Designing a minibinder for a sigma-70 region 2 protein

The target is an RNA polymerase sigma-70 region 2 domain-containing protein from Mycoplasma todarodis.

Target sequence: MLSKEIENLKKMSNTEIINKMLLDYNEAFDLVIANNQWSFSATPLEKEDVKNIFLSRIPTFIAEYNPEYNLKLKTFLCIRLKHVIFNESRKHNTHKYKVLNQRTQLLDRKYSVKCFSLPDTESHLDFSVLKPFEYSVYLSLFEACKSISFVAREHNVSRYIVERALIEIKRKIKKQLQ

Starting binder: SSSSSEDLKGLTRKELIDRLIFLIYALGFNISMYNIIMNKKNPSEKEKRFAAFLKEEIKEVKERIKEIIEALQ

All structures and binding effects here are model predictions, and experiments might show something different.

Problem. Would the Glu57Tyr variant be a stronger or a weaker candidate for binding the target?

Solution. Far weaker, the model predicts. Glu57, on the binder's third helix, lies against target Leu71, Lys72 and Thr75 and hydrogen-bonds to the threonine. With tyrosine, no reliable complex emerges. The ring may be too bulky for a spot that suits a flexible acid, so Glu57 stays.

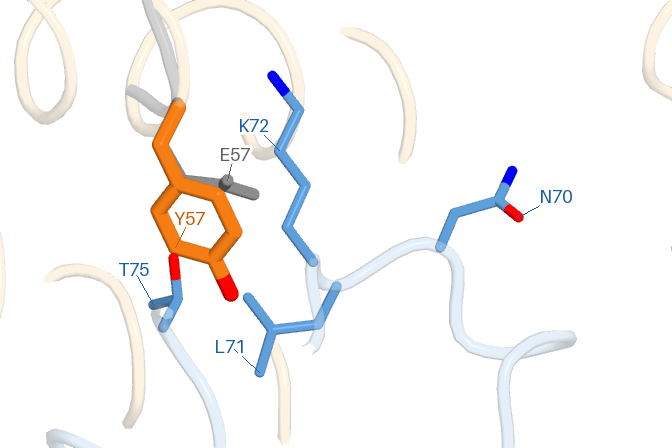
Glu57Tyr is overlaid on the parent's pose near target Leu71, Lys72 and Thr75, with the old side chain gray, the new one orange and target residues blue. These views use one predicted model apiece and draw its polar contacts as dashes; the text goes by what most predictions agree on, which may be fewer bonds.

Problem. Hypothetically, would Phe22Ser with Lys46Leu make this binder worse or better at binding the target?

Solution. Much worse, by prediction. In the parent, the best design so far, Phe22 on the second helix nestles among target Tyr69, Leu71 and Phe76, while Lys46 on the third touches target Glu27. The candidate finds no dependable placement. Losing a large hydrophobic ring is a plausible cause, but the changes come together, and both are dropped.

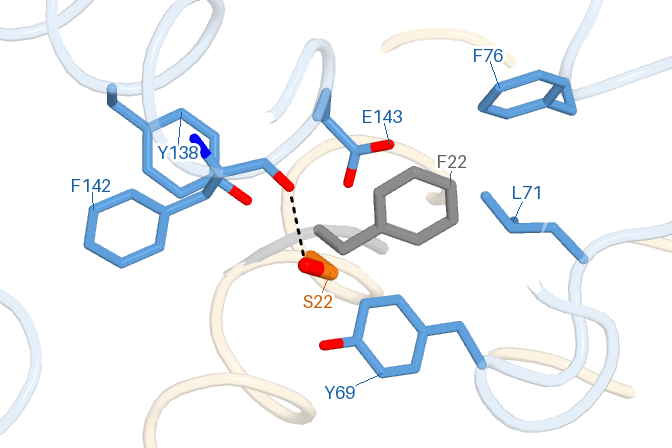
Phe22Ser is shown with target Tyr69, Leu71 and Phe76.

Problem. Could you check whether Phe50Gln with Glu60Gly gives the target a stronger predicted partner than the parent?

Solution. No, a far weaker one. On the binder's third helix, Phe50 covers target Ala28, Leu31, Val32, Lys74 and Cys78, and Glu60 forms a salt bridge with target Lys72. The model cannot settle on a complex for the candidate. Glutamine is a poor match for a largely hydrophobic patch, and glycine tends to loosen helices; either could contribute. The parent stands.

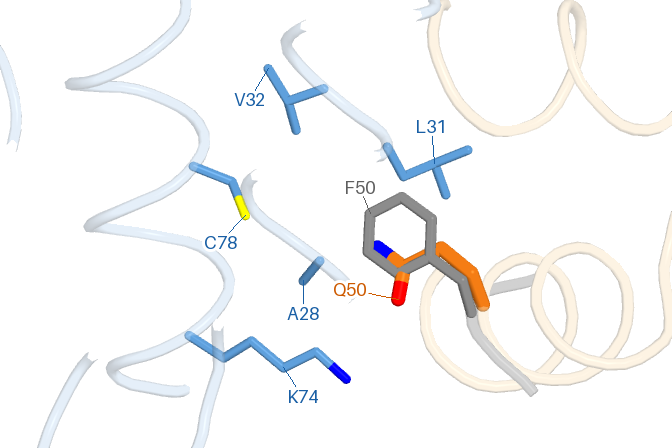
Phe50Gln is shown with target Ala28, Leu31, Val32, Lys74 and Cys78.

Problem. Would the Phe22His variant be expected to bind more strongly or more weakly?

Solution. More weakly, it seems. Histidine keeps contact with target Tyr69 but lets go of Leu71 and Phe76. The binder moves, and its Glu57 no longer rests against target Thr75. A ring alone is apparently insufficient: this site seems to want phenylalanine's size and nonpolar surface, so Phe22 stays.

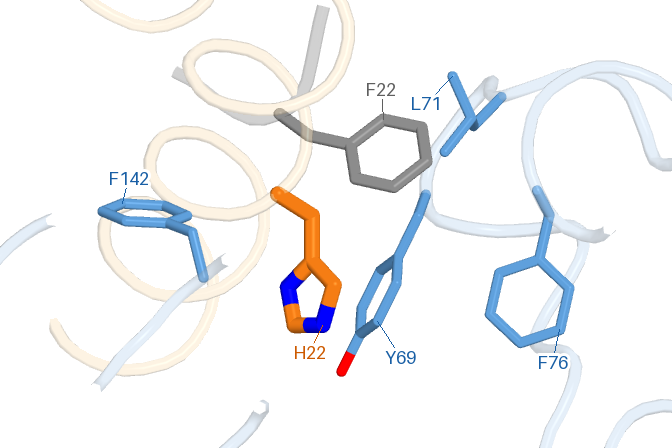
Phe22His is shown with target Tyr69, Leu71 and Phe76.

Problem. Would Ser4Thr make the binder's predicted binding worse or better?

Solution. Neither. Position 4 lies in the binder's first helix, and neither residue holds a lasting contact with the target in this comparison. The binder repositions, but the extra methyl group brings no evident benefit, and the parent is kept.

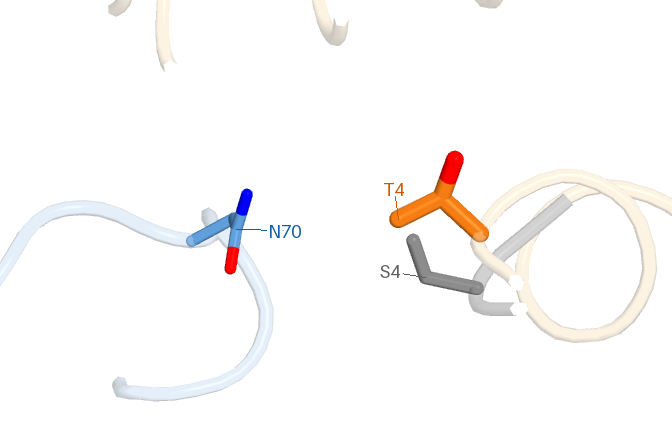
Ser4Thr is shown near target Asn70, with the parent overlaid on the candidate's pose.

Problem. Does Asn35His give the target a stronger partner than the parent in the model?

Solution. No, an equivalent one. Neither asparagine nor histidine at this second-helix position engages the target consistently. The binder settles differently, bringing its Ile65 against target Leu177 and its Ile69 against target Lys174, with no net advantage. The change is set aside.

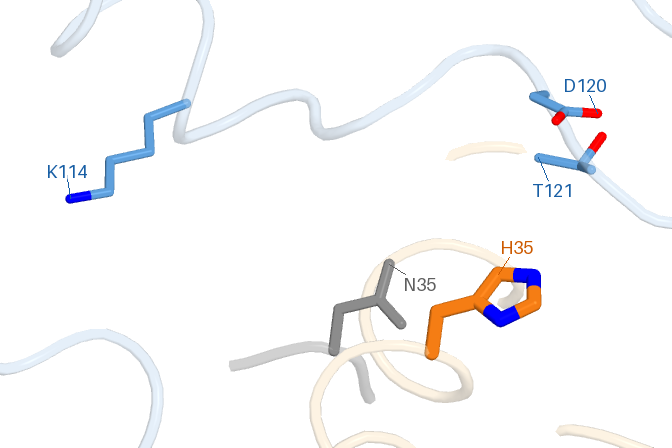
Asn35His is shown with target Lys114, Asp120 and Thr121.

Problem. Is the Lys46Ala variant predicted to be a stronger or a weaker binder?

Solution. Stronger, it seems. The binder's Lys46 touches target Glu27 without forming a salt bridge, and alanine preserves the contact. The binding geometry changes and puts binder Asp7 near target Glu68, an unpromising meeting of like charges. These contacts do not explain the gain, though alanine's liking for helices may help. This candidate becomes the parent.

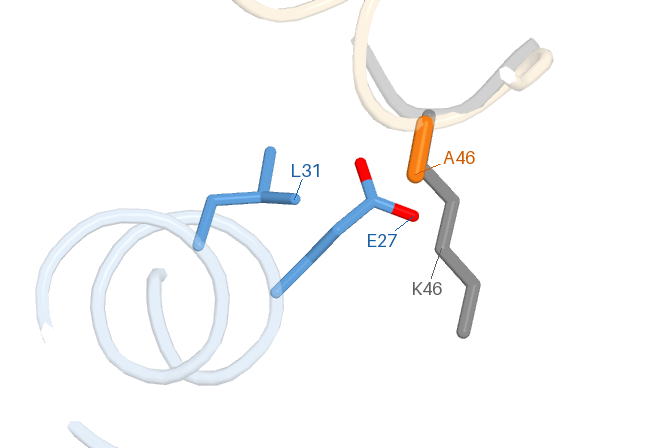
Lys46Ala is shown with target Glu27 and Leu31.

Problem. Hypothetically, would Tyr25His with Met33Glu make binding worse or better?

Solution. Better, the model predicts. Both positions are on the binder's second helix. In the current parent, Tyr25 only grazes target Leu118, whereas His25 hydrogen-bonds to target His83 and lies against it and Phe142. Met33 simply leans on target Asn35, whereas Glu33 hydrogen-bonds to target Asn35 and Asn36 and forms a salt bridge with Lys82. As the binder adjusts, its Asp7 also leaves the vicinity of target Glu68.

An acid makes chemical sense among amides and a lysine, but the credit cannot be divided between the changes. Both go into the new parent.

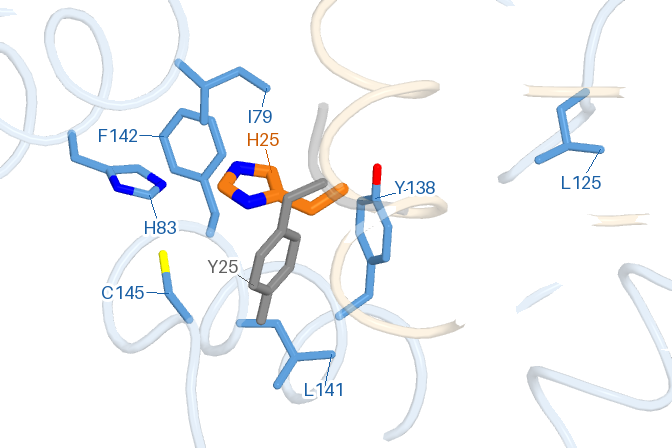
Tyr25His is shown with target Ile79, His83 and Phe142.

Problem. Could you check whether Tyr34Phe with Glu60Leu gives the target a stronger predicted partner?

Solution. No, an equivalent one. Position 34, on the binder's second helix, has no persistent target contact with either ring. Leu60 gives up the salt bridge to target Lys72, and the binder sits differently. That bridge therefore looks dispensable, unless something else in the candidate compensates. Neither change is kept.

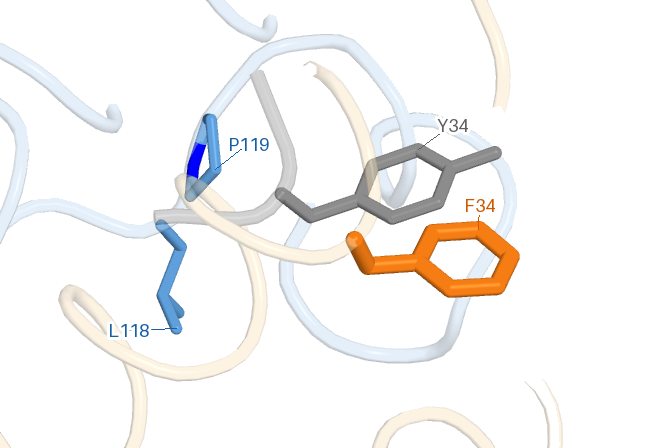
Tyr34Phe is shown with target Leu118 and Pro119.

Problem. Would the Arg19His variant be a stronger or a weaker candidate for binding?

Solution. Weaker, by prediction. Arg19, on the binder's second helix, hydrogen-bonds to the backbone of target Glu68 and lies along Glu68 and Tyr69. Histidine bonds to the Tyr69 backbone instead and touches only that residue, with the binder displaced. Arginine's reach and positive charge probably fit better beside the glutamate, and it stays.

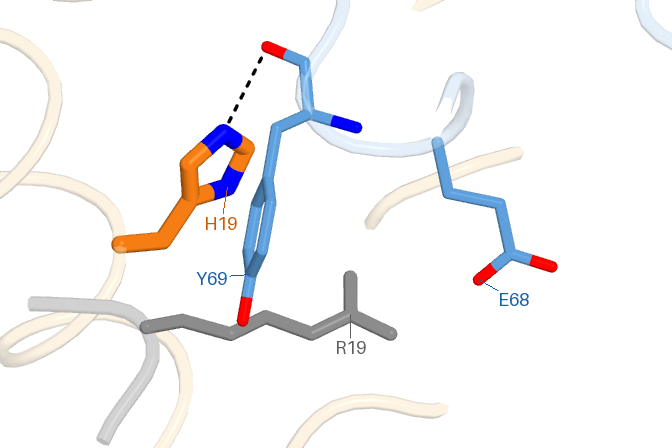
Arg19His is shown with target Glu68 and Tyr69.

Problem. Would Leu23His be expected to make binding worse or better?

Solution. Better. One helical turn beyond Arg19, the binder's Leu23 scarcely reaches target Tyr69. Histidine rests against that tyrosine and hydrogen-bonds to its backbone. The gain plausibly comes from a ring that offers both surface contact and a polar partner, which leucine cannot do. His23 joins the parent.

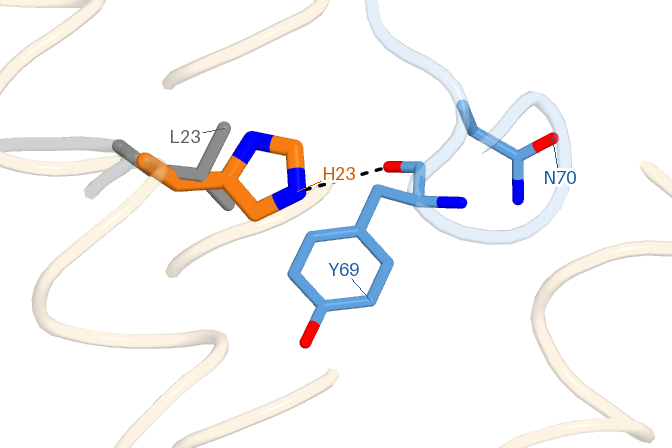
Leu23His is shown with target Tyr69 and Asn70.

Problem. Does Ile69Leu give the target a stronger modelled partner than the parent?

Solution. No, an equivalent one. Late in the binder's third helix, either side chain lies against target Lys174. The two are alike in size and hydrophobicity, and the position of the branch seems to matter little. Ile69 remains.

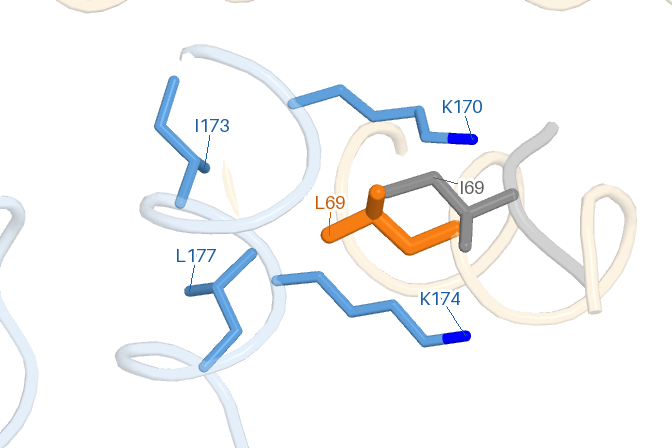
Ile69Leu is shown with target Lys170, Ile173, Lys174 and Leu177.

Problem. Would the Phe50Tyr variant be predicted to bind more strongly or more weakly?

Solution. More weakly, it seems. Tyrosine still meets target Ala28, Leu31, Val32 and Lys74, but loses Cys78. Its hydroxyl gains no hydrogen bond and may be awkward to bury in this patch. That reading also fits the earlier candidate with polar glutamine here, and the binder keeps Phe50.

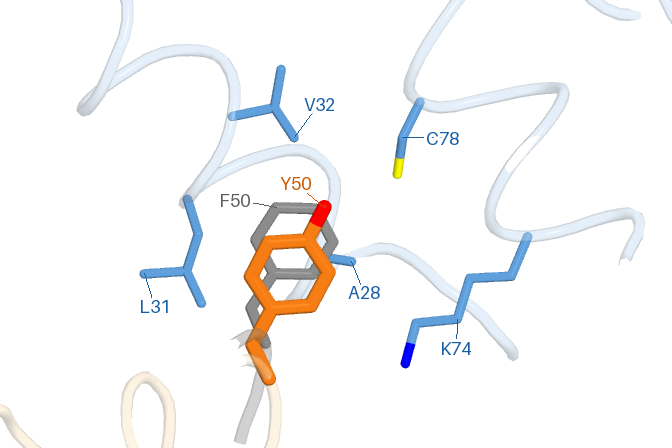
Phe50Tyr is shown with target Ala28, Leu31, Val32, Lys74 and Cys78.

Problem. Hypothetically, would Arg19His with Ile24Thr make this binder worse or better?

Solution. Worse, the model predicts. His19 touches target Tyr69 but lacks arginine's hydrogen bond to the Glu68 backbone. Also on the second helix, Thr24 trades isoleucine's contact with target Phe142 for Leu125 and Phe127. Since Arg19His was unfavorable alone in an earlier parent, it is the likelier cause. Both changes are discarded.

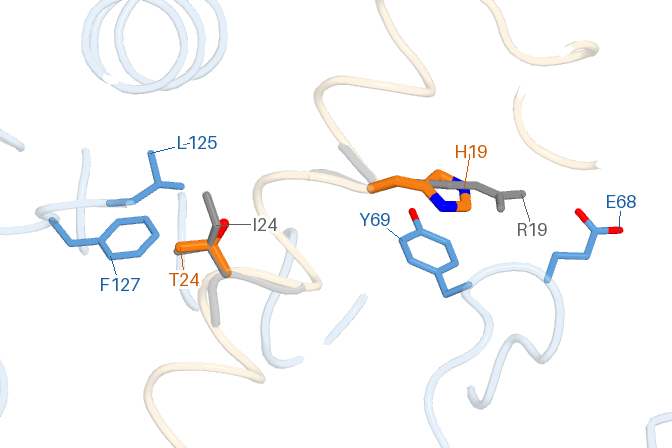
Arg19His and Ile24Thr are shown with target Glu68, Tyr69, Leu125 and Phe127, with the parent overlaid on the candidate's pose.

Problem. Could you check whether Arg13Gln gives the target a stronger predicted partner?

Solution. No, an equivalent one. Arg13, early in the binder's second helix, sits near the like charge of target Lys170. Neutral glutamine removes that pairing but makes no regular contact, and binder Tyr34 loses touch with target Leu118. The repulsion may be mild, or the effects may cancel. The parent is unchanged.

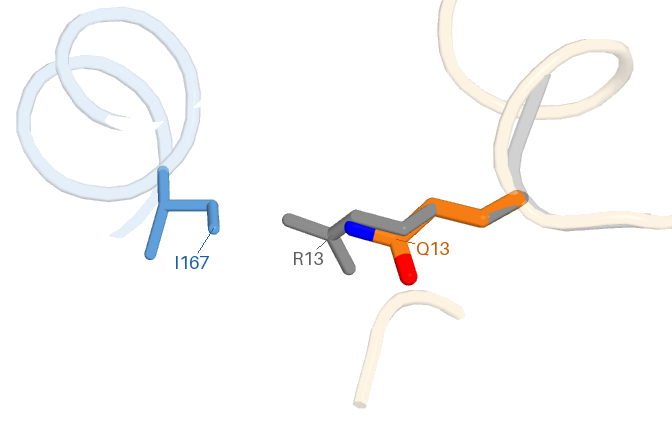
Arg13Gln is shown near target Ile167, with the parent overlaid on the candidate's pose.

Problem. Would Ile24Thr by itself give a stronger or a weaker candidate for binding?

Solution. Neither; the prediction is about the same. The smaller, more polar threonine loses target Phe142 and finds no stable replacement, so that contact seems to contribute little. This supports blaming Arg19His for the earlier pair's decline. Ile24 is retained.

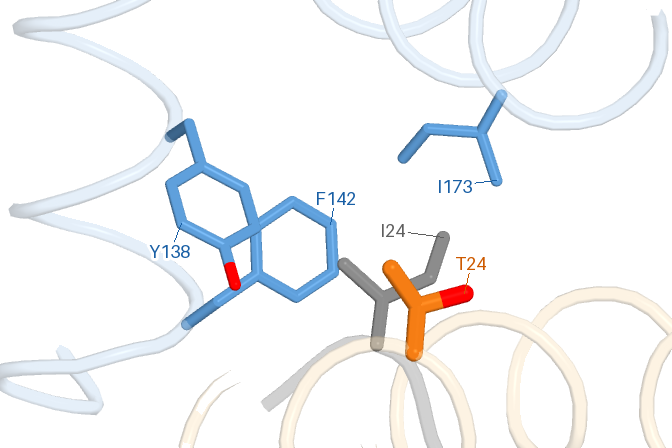
Ile24Thr is shown with target Tyr138, Phe142 and Ile173.

Problem. Would Asn35Thr with Ile69Gln make the predicted binding worse or better?

Solution. Neither. In this parent, binder Asn35 hydrogen-bonds to the backbone of target Cys115 and touches Leu118, while binder Ile69 meets target Lys174. The replacements keep none of this. The binder also moves, parting its Ile24 from target Phe142 and its Tyr34 from target Leu118. The contacts do not explain the even result, though they may simply be peripheral. Neither change is adopted.

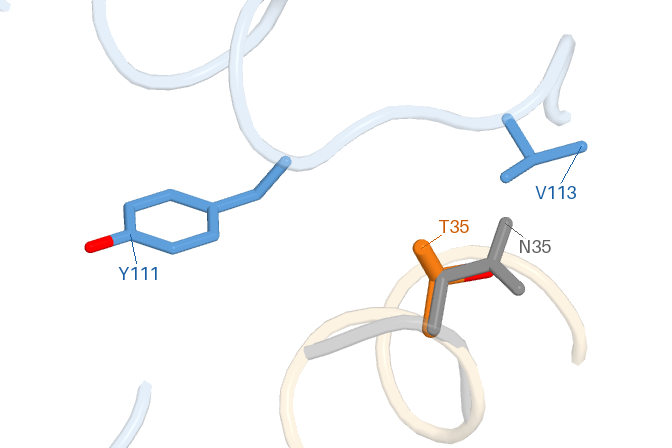
Asn35Thr is shown with target Tyr111 and Val113, with the parent overlaid on the candidate's pose.

The best design overall carries Leu23His, Tyr25His, Met33Glu and Lys46Ala. It is predicted to bind far better than the starting binder, and its interface is modelled with confidence.

Final binder: SSSSSEDLKGLTRKELIDRLIFHIHALGFNISEYNIIMNKKNPSEAEKRFAAFLKEEIKEVKERIKEIIEALQ

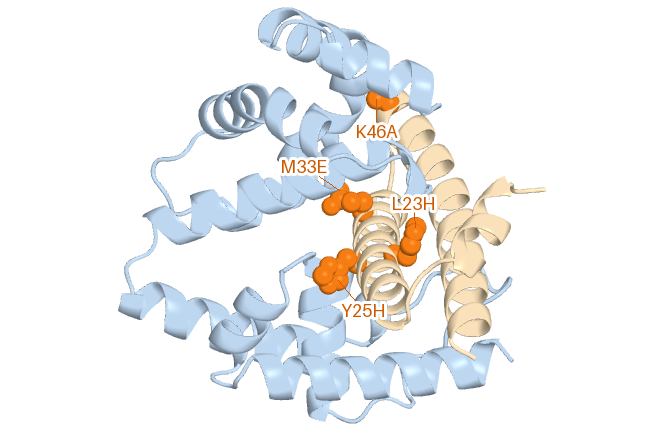
The final complex shows the target in pale blue and the binder in pale orange, with side chains that differ from the start as orange spheres.

What does this target want from a binder? The predictions favor phenylalanine at binder position 22, against target Tyr69, Leu71 and Phe76, and at position 50, against the patch around target Leu31, Val32 and Cys78. Binder Phe29 and Phe53 add aromatic contact, though neither is tested.

Around these anchors, the predictions favor well-placed polar groups: binder Arg19 and His23 at the backbone of target Glu68 and Tyr69, and binder Glu57 at target Lys72 and Thr75. Binder His25, beside target Phe142, and Glu33, at target Asn35, Asn36 and Lys82, are favored as a pair, although the bond from His25 to target His83 does not persist in the final model. Alanine is preferred to lysine at binder position 46, for reasons that remain unclear.

The predictions argue against more polar side chains at binder positions 22 and 50, histidine at 19 and tyrosine at 57. Positions 4, 13, 24, 34, 35, 60 and 69 appear tolerant of the changes tried, some only in pairs, so a contact visible in a model need not be one the binder depends on.